Nanobody variants against Mutator protein MutT4

The starting design was a nanobody modelled against Mutator protein MutT4. All structures and binding outcomes described here were predicted by computer, and none was measured.

Target sequence: MNQVVRVGVAVIVMHDNKILLGERIGAHGANTWATPGGHLEFGETVEQCAVREVAEETGLTVTNIRKLDFTNDIFSAENKHYITLYVRAKYEGGEPVNKEPNKCLQWRWCDINNLPSPLFTSLKNYLTQGVLPTQD

Starting nanobody: QLQLVESGGGLVQAGGSMRLSCAASRNIVFINVGWHRQAPGKQRELVAKIVLGSTDYADSVKGRFTISRDNTKNTVYLQMNSLKVEDTAVYYCAAYNLLLLKSYWGQGTQVTVSS

In silico complex, binder last:
């Protein structure tokens, strides 16, 4: 039986010093906090995926998608493997509405100095894999 | 905005110990913080880093150096044990905020290990 590597897009949406996080429910990553995001679909750009997933999940509009880094997320216990593309998006106002209540318990603007726990593995990997610059 | 101030450097005998401190001007809990060093005539190299309880070390210091953080004081420490002459360098505190995409550097503190 063939296993596939999936490609996801994770969208960092900031407002002031807060990041938009959702509390996941369901089989994969349940009871953890993650950015909005989802699978990159065939023929879709990363920017299109980011805008679409934020709108579908929260009703928010975001612009100015900036590509950041990617994570190689291997979930051995769940037999899943994702390349997750992290992007940053400009928040254009409004309040998030939980549009997919079967996948997310709530959306919250979380202070970046006091993030909720536990974080979804991919987000934790993104935050911990960064290479400190050697000069500046 | 974020300012980093190193302290604790100085002269120490080989085999000795020293603790460096990096005081941050604001909260650093979810920021990648680390120590780099630059010996005379050498390139600056990462020594240790810490974020969200995850630590990583250069091979040359594993088992001898320990990075830690006191979030109530916004301070990161580098405990250096079993010091060797080759640990002589200017030690820099550095931070990188992956959510803000900003990096920050201290001015450095000299560590000199004499034989």
């Amino acid at each position: 039986m063939n296993q596939v590597v999936r490609v996801g897009v994770a969208v960092i949406v900031m407002h002031d010093n807060k990041i938009l996080l959702g509390e996941r429910i369901g089989a994969h990553g349940a009871n953890t906090w993650a950015t909005p995001g989802g699978h990159l679909e065939f023929g879709e750009t990363v920017e299109q995926c980011a805008v679409r997933e934020v709108a579908e999940e929260t009703g928010l509009t975001v612009t100015n998608i900036r590509k950041l880094d990617f994570t190689n997320d291997i979930f051995s216990a769940e037999n899943k493997h994702y390349i997750t593309l992290y992007v940053r998006a400009k928040y254009e106002g409004g309040e998030p509405v939980n549009k997919e209540p079967n996948k997310c318990l709530q959306w919250r603007w979380c202070d970046i100095n006091n993030l909720p726990s536990p974080l979804f593995t991919s987000l934790k990997n993104y935050l911990t894999q960064g290479v400190l610059p050697t000069q500046d | 905005q974020l300012q980093l101030v190193e302290s604790g450097g100085g002269l120490v005998q080989a085999g000795g110990s020293m603790r460096l401190s990096c005081a941050a001007s604001r909260n650093i809990v979810f920021i990648n913080v680390g120590w780099h060093r630059q010996a005379p005539g050498k390139q600056r190299e990462l020594v240790a880093k810490i974020v969200l309880g995850s630590t990583d070390y250069a091979d040359s210091v594993k088992g001898r150096f320990t990075i830690s953080r006191d979030n109530t004081k916004n301070t990161v420490y580098l405990q250096m044990n079993s010091l060797k002459v080759e640990d002589t360098a200017v030690y820099y505190c550095a931070a990188y905020n992956l959510l803000l995409l900003k990096s920050y550097w201290g001015q450095g503190t000299q560590v000199t290990v004499s034989s």

Residues are numbered sequentially along each chain, not by an antibody scheme. The nanobody's CDR3 set L99 among the target's hydrophobic I12, I19, I112 and L127, while CDR2 rested on the target helix at L127 and T128. CDR1 reached the target loop around N113. The target's tail, from L132 to D136, lay across the nanobody's framework residues H36 and W105.

Every mutation below was in the nanobody. Each design was built from and compared with the best one so far, called the reference.

1. G34R put a long, charged side chain on a CDR1 glycine that only grazed target L132. By the model, the design was about as likely to bind as the start, which remained the reference. The arginine merely brushed target G130. CDR3 gained packing on the target's tail, but hydrogen bonds to the target backbone at L127 and G130 disappeared, so gains and losses may have cancelled.

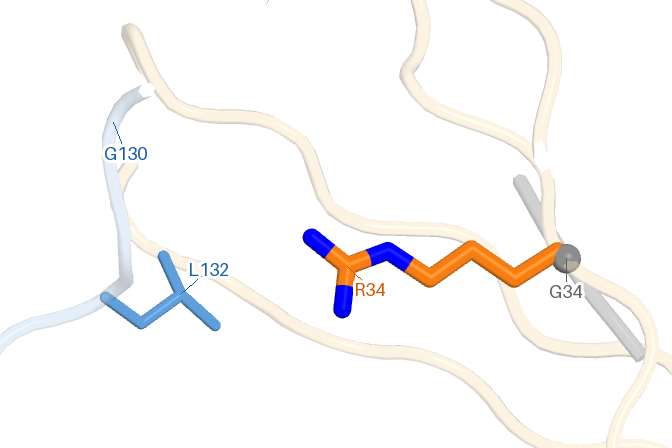
G34R beside target G130 and L132, with the old side chain in gray, the new one in orange and target residues in blue. Only one of the repeated predictions is pictured each time, with dashes for its possible hydrogen bonds; only those that persist from model to model count as bonds in the text.

2. V51I, L52H and L99Q came together. V51 had rested on target T128, L52 on target L127 and T128, and L99 in the hydrophobic patch, its backbone hydrogen bonded to target R88. The model found this design far less likely to bind and could not place it reliably. A polar glutamine in a greasy patch is a plausible cause, though it was not tested alone.

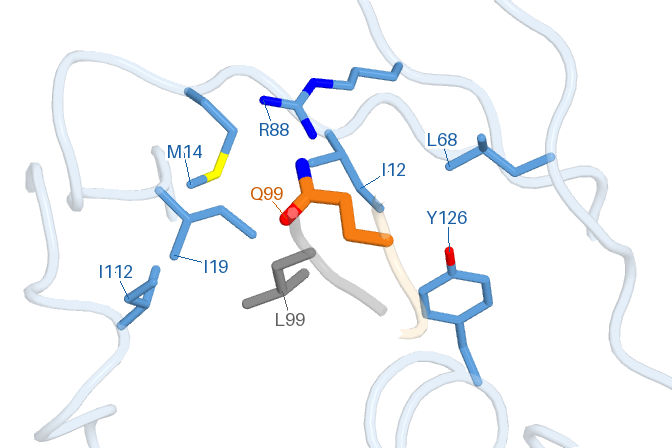
L99Q laid onto the reference pose, among target I12, I19, R88 and I112.

3. V51I was next made alone, slightly enlarging the CDR2 valine that touched target T128. The predicted likelihood of binding hardly changed, and the valine stayed. Isoleucine reached target L127 as well as T128. Its tolerance here suggests that the trouble in design 2 came from L52H, L99Q or both.

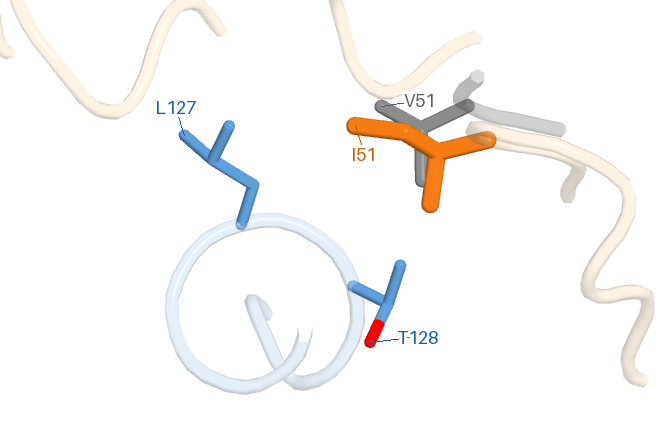
V51I next to target L127 and T128.

4. N27E, A95L and L100F changed residues that had, respectively, packed against target N113, grazed target L132 and leaned on target I112. Binding became far less likely in the model. No dependable pose emerged, so crowding by the larger leucine or phenylalanine is only a guess, and the new charge could also have mattered.

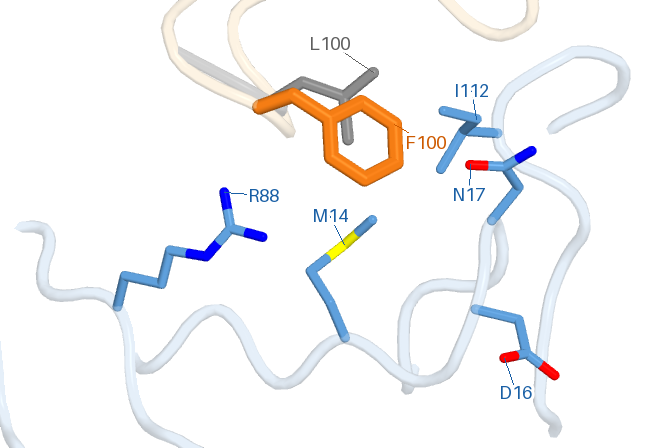
L100F laid onto the reference pose, near target M14, R88 and I112.

5. N32D altered a CDR1 asparagine that hydrogen bonded to the backbone of target L127 and packed against target L132. This design was less likely to bind, by the model, and its placement was uncertain. Aspartate has nearly the same shape, but is charged and lacks the amide's hydrogen bond donor, which may suit it poorly to a site beside backbone carbonyls.

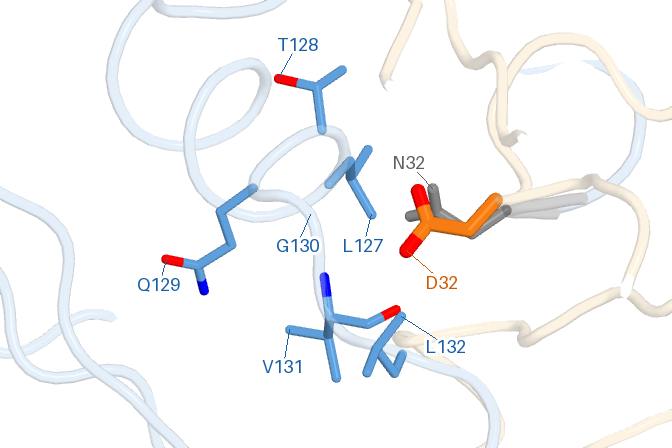
N32D beside the target stretch from L127 to L132.

6. N27Q, F30M and N32F all fell in CDR1. N27 had touched target N113, F30 target N114 and L115, and N32 target L127 and L132. The model rated the combination less likely to bind and gave no trustworthy pose. Losing the ring at position 30 or the small amide at 32 could have contributed, but their effects cannot be separated.

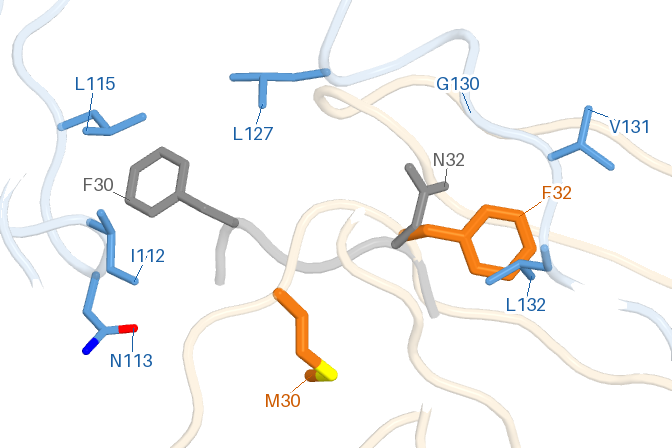
F30M and N32F laid onto the reference pose, near target N113, L115, L127 and L132.

7. V29G removed a CDR1 side chain that had no consistent contact with the target. The predicted chance of binding fell. The glycine brushed target N113, and nanobody W105 lost its contact with target Q135. These small changes explain little, although glycine may have loosened the loop.

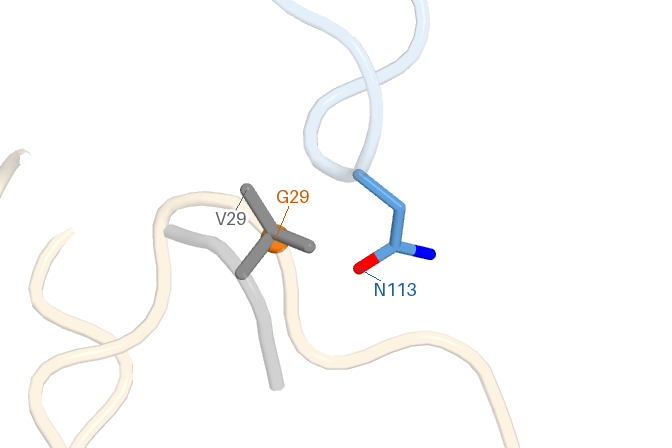
V29G near target N113.

8. V33W placed a bulky tryptophan where a CDR1 valine had only skimmed target L132. The result was far less likely to bind, according to the model, which settled on no clear pose. This position usually points into a nanobody's core, so the ring may have disturbed the fold beneath the loop.

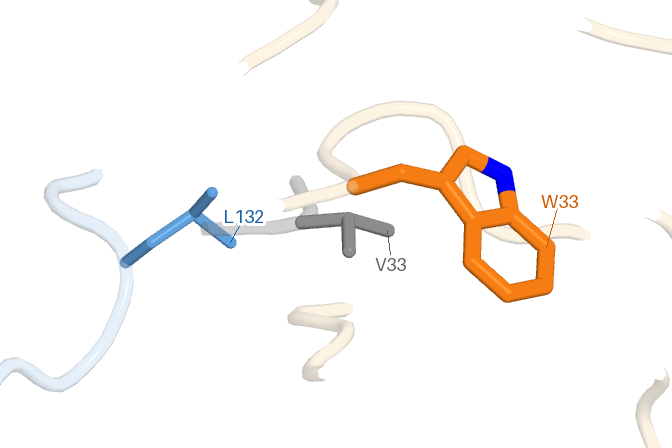
V33W near target L132.

9. L98R replaced a CDR3 leucine that lay against target Y126, L127 and G130, with a hydrogen bond from its own backbone to Y126. The model judged this design more likely to bind, and it became the reference. Arginine kept that bond and the packing on target Y126 and L127. It added a salt bridge to target D69 and hydrogen bonds to the target backbone at Y126 and Q129. Its long stem probably stood in for leucine while its charged tip reached new partners.

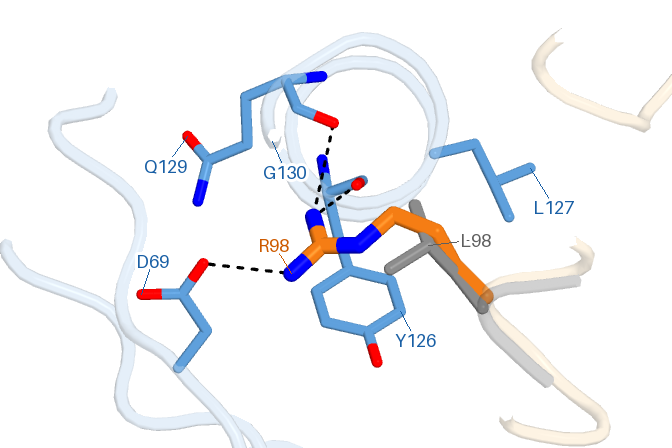
L98R with target D69, Y126, L127 and Q129.

10. K49S, S54N and S103I were added to the design carrying R98. K49 had hydrogen bonded to the backbone of target G130, while S54 and S103 had only grazed target T128 and P133, respectively. By the model, binding was far more likely, and all three mutations entered the reference. S49 packed against target L132, I103 lay on target P133 and D136, and N54 made no lasting contact. Nanobody F30 also gained contact with target L127. A closer fit along the tail is a reasonable explanation, but no single mutation can take the credit.

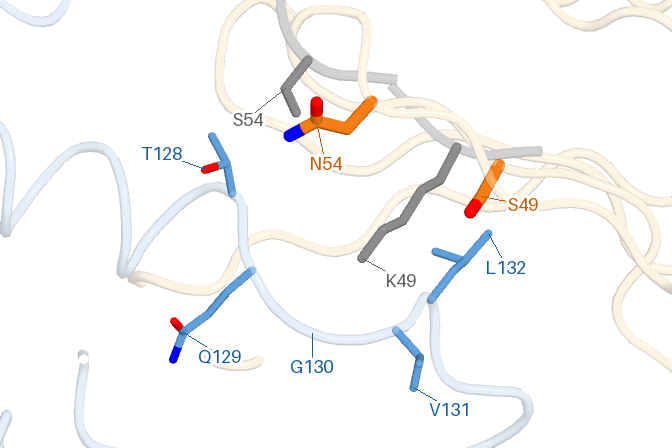
K49S and S54N beside the target stretch from T128 to L132.

11. A95V, R98T and L100T changed CDR3, where A95 had skimmed target L132, R98 had paired with target D69 and L100 had rested on target I112. This design was far less likely to bind than the new reference, by the model. V95 still made only light contact, T98 lacked the salt bridge and arginine's side-chain hydrogen bonds, and T100 scarcely reached target R88 and I112. The threonines were probably too short to do the same jobs.

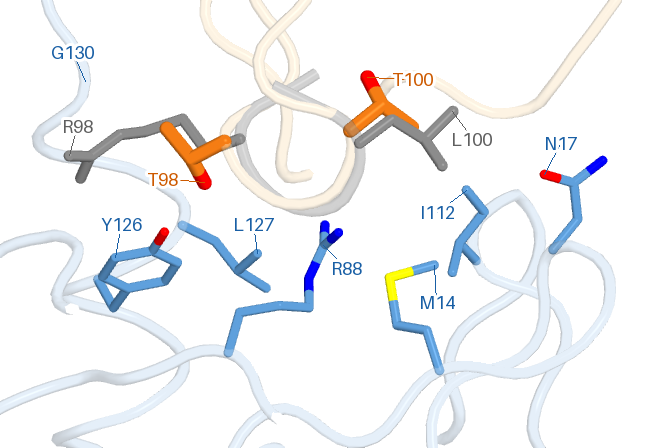
R98T and L100T near target R88, I112, Y126 and L127.

12. L52N, A95R and L99I replaced a leucine on target K124 and T128, the alanine near target L132 and the leucine in the hydrophobic patch. The modelled likelihood of binding dropped sharply. The nanobody shifted, with N52 keeping only target T128 and R95 finding no stable partner. I99 gained target M14 but lost target I12 and L115 and the backbone bond to target R88. Any of the three could have driven the shift.

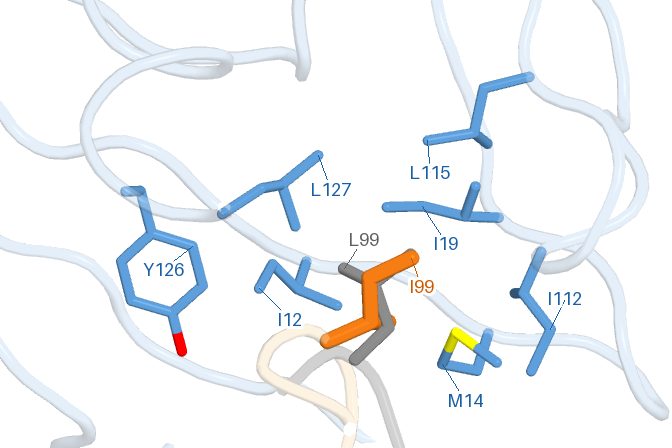
L99I among target I12, M14, I19, I112 and L127.

13. N32Y put an aromatic ring in place of the asparagine, which in this reference packed against target L132. The model made it far less likely to bind. Tyrosine hydrogen bonded to the backbone of target G130 and packed along G130 to L132, but nanobody S49, I103 and W105 each lost a contact with the tail. The ring seems to have won local contacts at the expense of the wider fit.

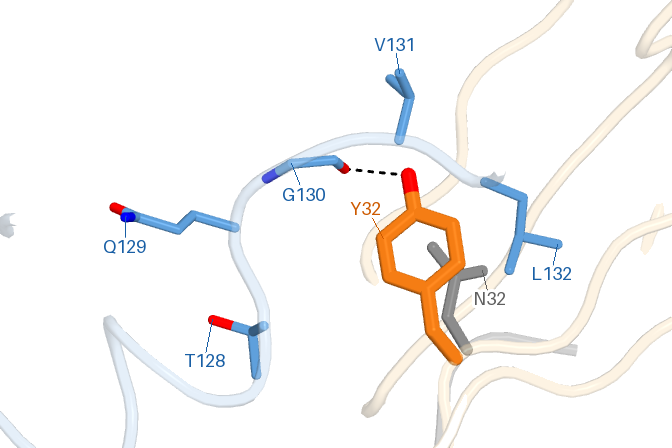
N32Y beside target G130, V131 and L132.

14. F30Y, V51I and I103E were combined. F30 had lain on target L115, L119 and L127, V51 on target T128, and I103 on target P133 and D136. Binding was predicted to be far less likely. Y30 and I51 kept their partners, but E103 lost target D136, and the framework lost its packing on target T134. Repulsion between the glutamate and target D136 is plausible, though a cost from tyrosine's hydroxyl cannot be excluded.

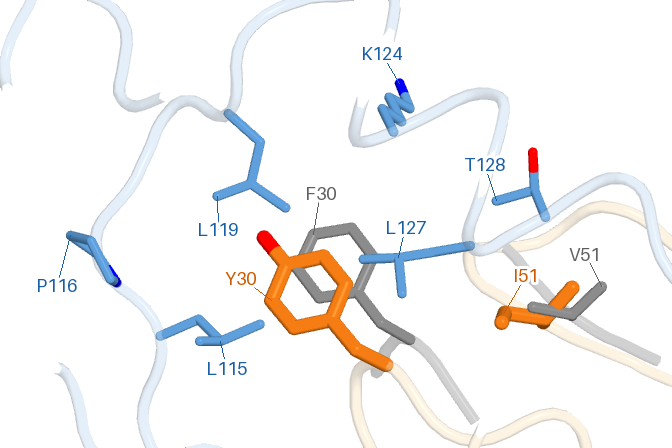
F30Y and V51I near target L115, L119, L127 and T128.

15. A95Y enlarged the CDR3 alanine that lightly touched target L132. By the model, this design was less likely to bind. Tyrosine found no steady target contact, although nanobody I103 gained a backbone hydrogen bond to target D136. The contacts do not explain the decline, but a large residue may strain the base of CDR3.

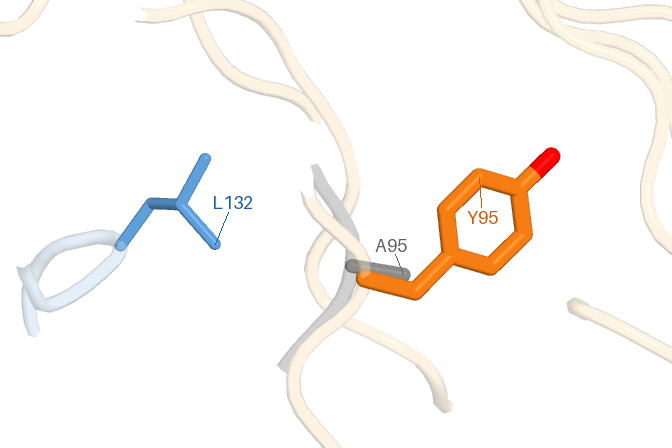
A95Y near target L132.

16. F30R exchanged the ring resting on target L115, L119 and L127 for a charged side chain. The design came out far less likely to bind in the model, with no reliable placement. Those leucines offer nothing to balance a charge, which probably made arginine a poor substitute.

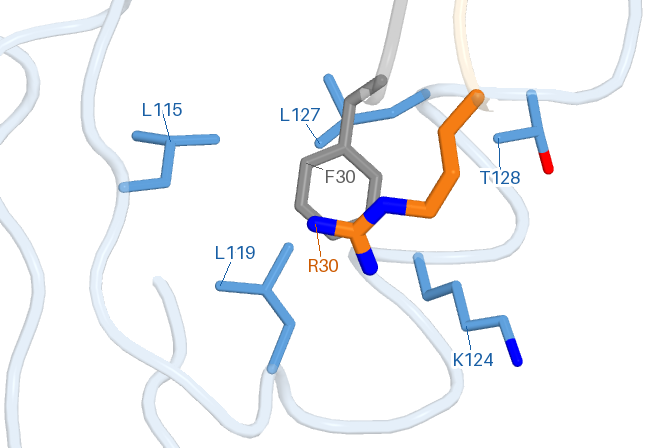
F30R near target L115, L119, K124 and L127.

17. G34P, Y96F and R98S changed the glycine near target L132, a tyrosine on target P133 and the arginine paired with target D69. The computed chance of binding fell steeply. P34 only grazed target L132, F96 moved onto target G130 to L132, and S98 held only target Y126. Nanobody H36 also lost its hydrogen bond to the backbone of target P133. Both the missing salt bridge and the altered grip on the tail may have counted.

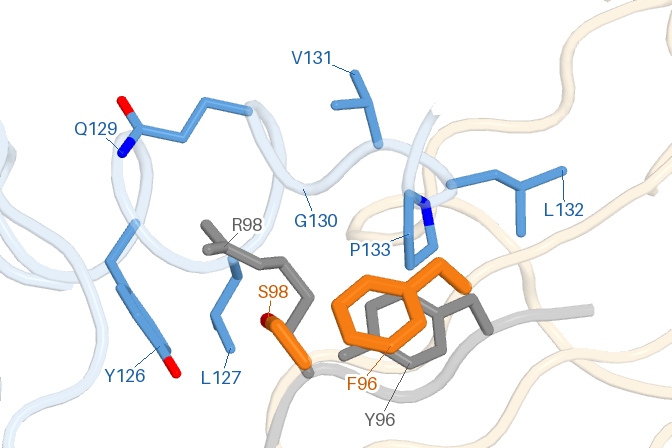
R98S and Y96F near target Y126, G130, L132 and P133.

18. G34M gave a flexible hydrophobic side chain to the glycine that skimmed target L132. The model rated it far less likely to bind. Methionine packed against that leucine, but nanobody N32 and S49 lost hold of it, and H36 lost its bond to target P133. It may have displaced useful neighbours. Size alone is not a sufficient explanation, since arginine was tolerated here in the starting design.

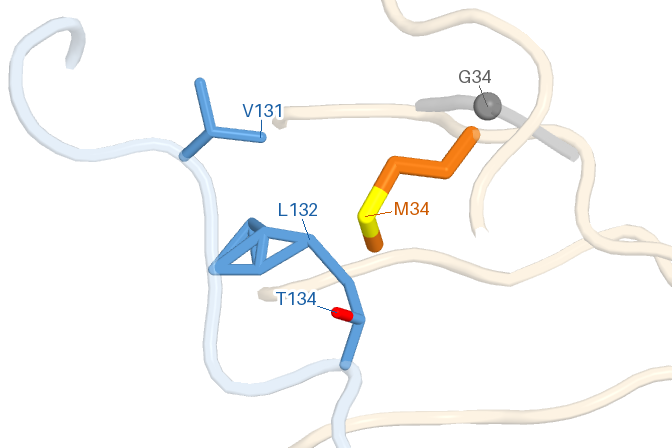
G34M beside target V131, L132 and T134.

The best design overall was design 10, carrying K49S, S54N, L98R and S103I. By the model, it was far more likely to bind than the start, and its interface was predicted with confidence.

Final nanobody: QLQLVESGGGLVQAGGSMRLSCAASRNIVFINVGWHRQAPGKQRELVASIVLGNTDYADSVKGRFTISRDNTKNTVYLQMNSLKVEDTAVYYCAAYNRLLLKIYWGQGTQVTVSS

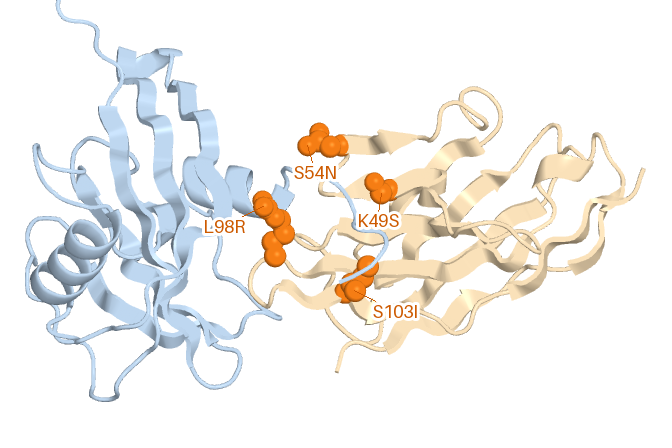
The final complex, with the target in pale blue, the nanobody in pale orange and side chains that differ from the start as orange spheres.

Against this target, the predictions favored hydrophobic side chains on two neighbouring patches: nanobody F30 on target L115, L119 and L127, and nanobody L99 and L100 around target I112. On the target helix, they favored leucine at nanobody position 52, with valine or isoleucine at 51. The evidence for positions 52, 99 and 100 came only from combined mutations. The clearest single gain was arginine at 98, long enough to lie along the helix and pair with target D69.

Along the target's tail, the predictions favored a shared grip, with small nanobody residues N32, G34, S49 and A95 around target L132, and nanobody H36, Y96, I103 and W105 holding the stretch beyond. They argued against charge at positions 30 and 32, glycine at 29, bulky rings at 32, 33 and 95, methionine at 34 and, less certainly, an acid at 103. A new contact was of little predicted value when it cost neighbouring residues theirs.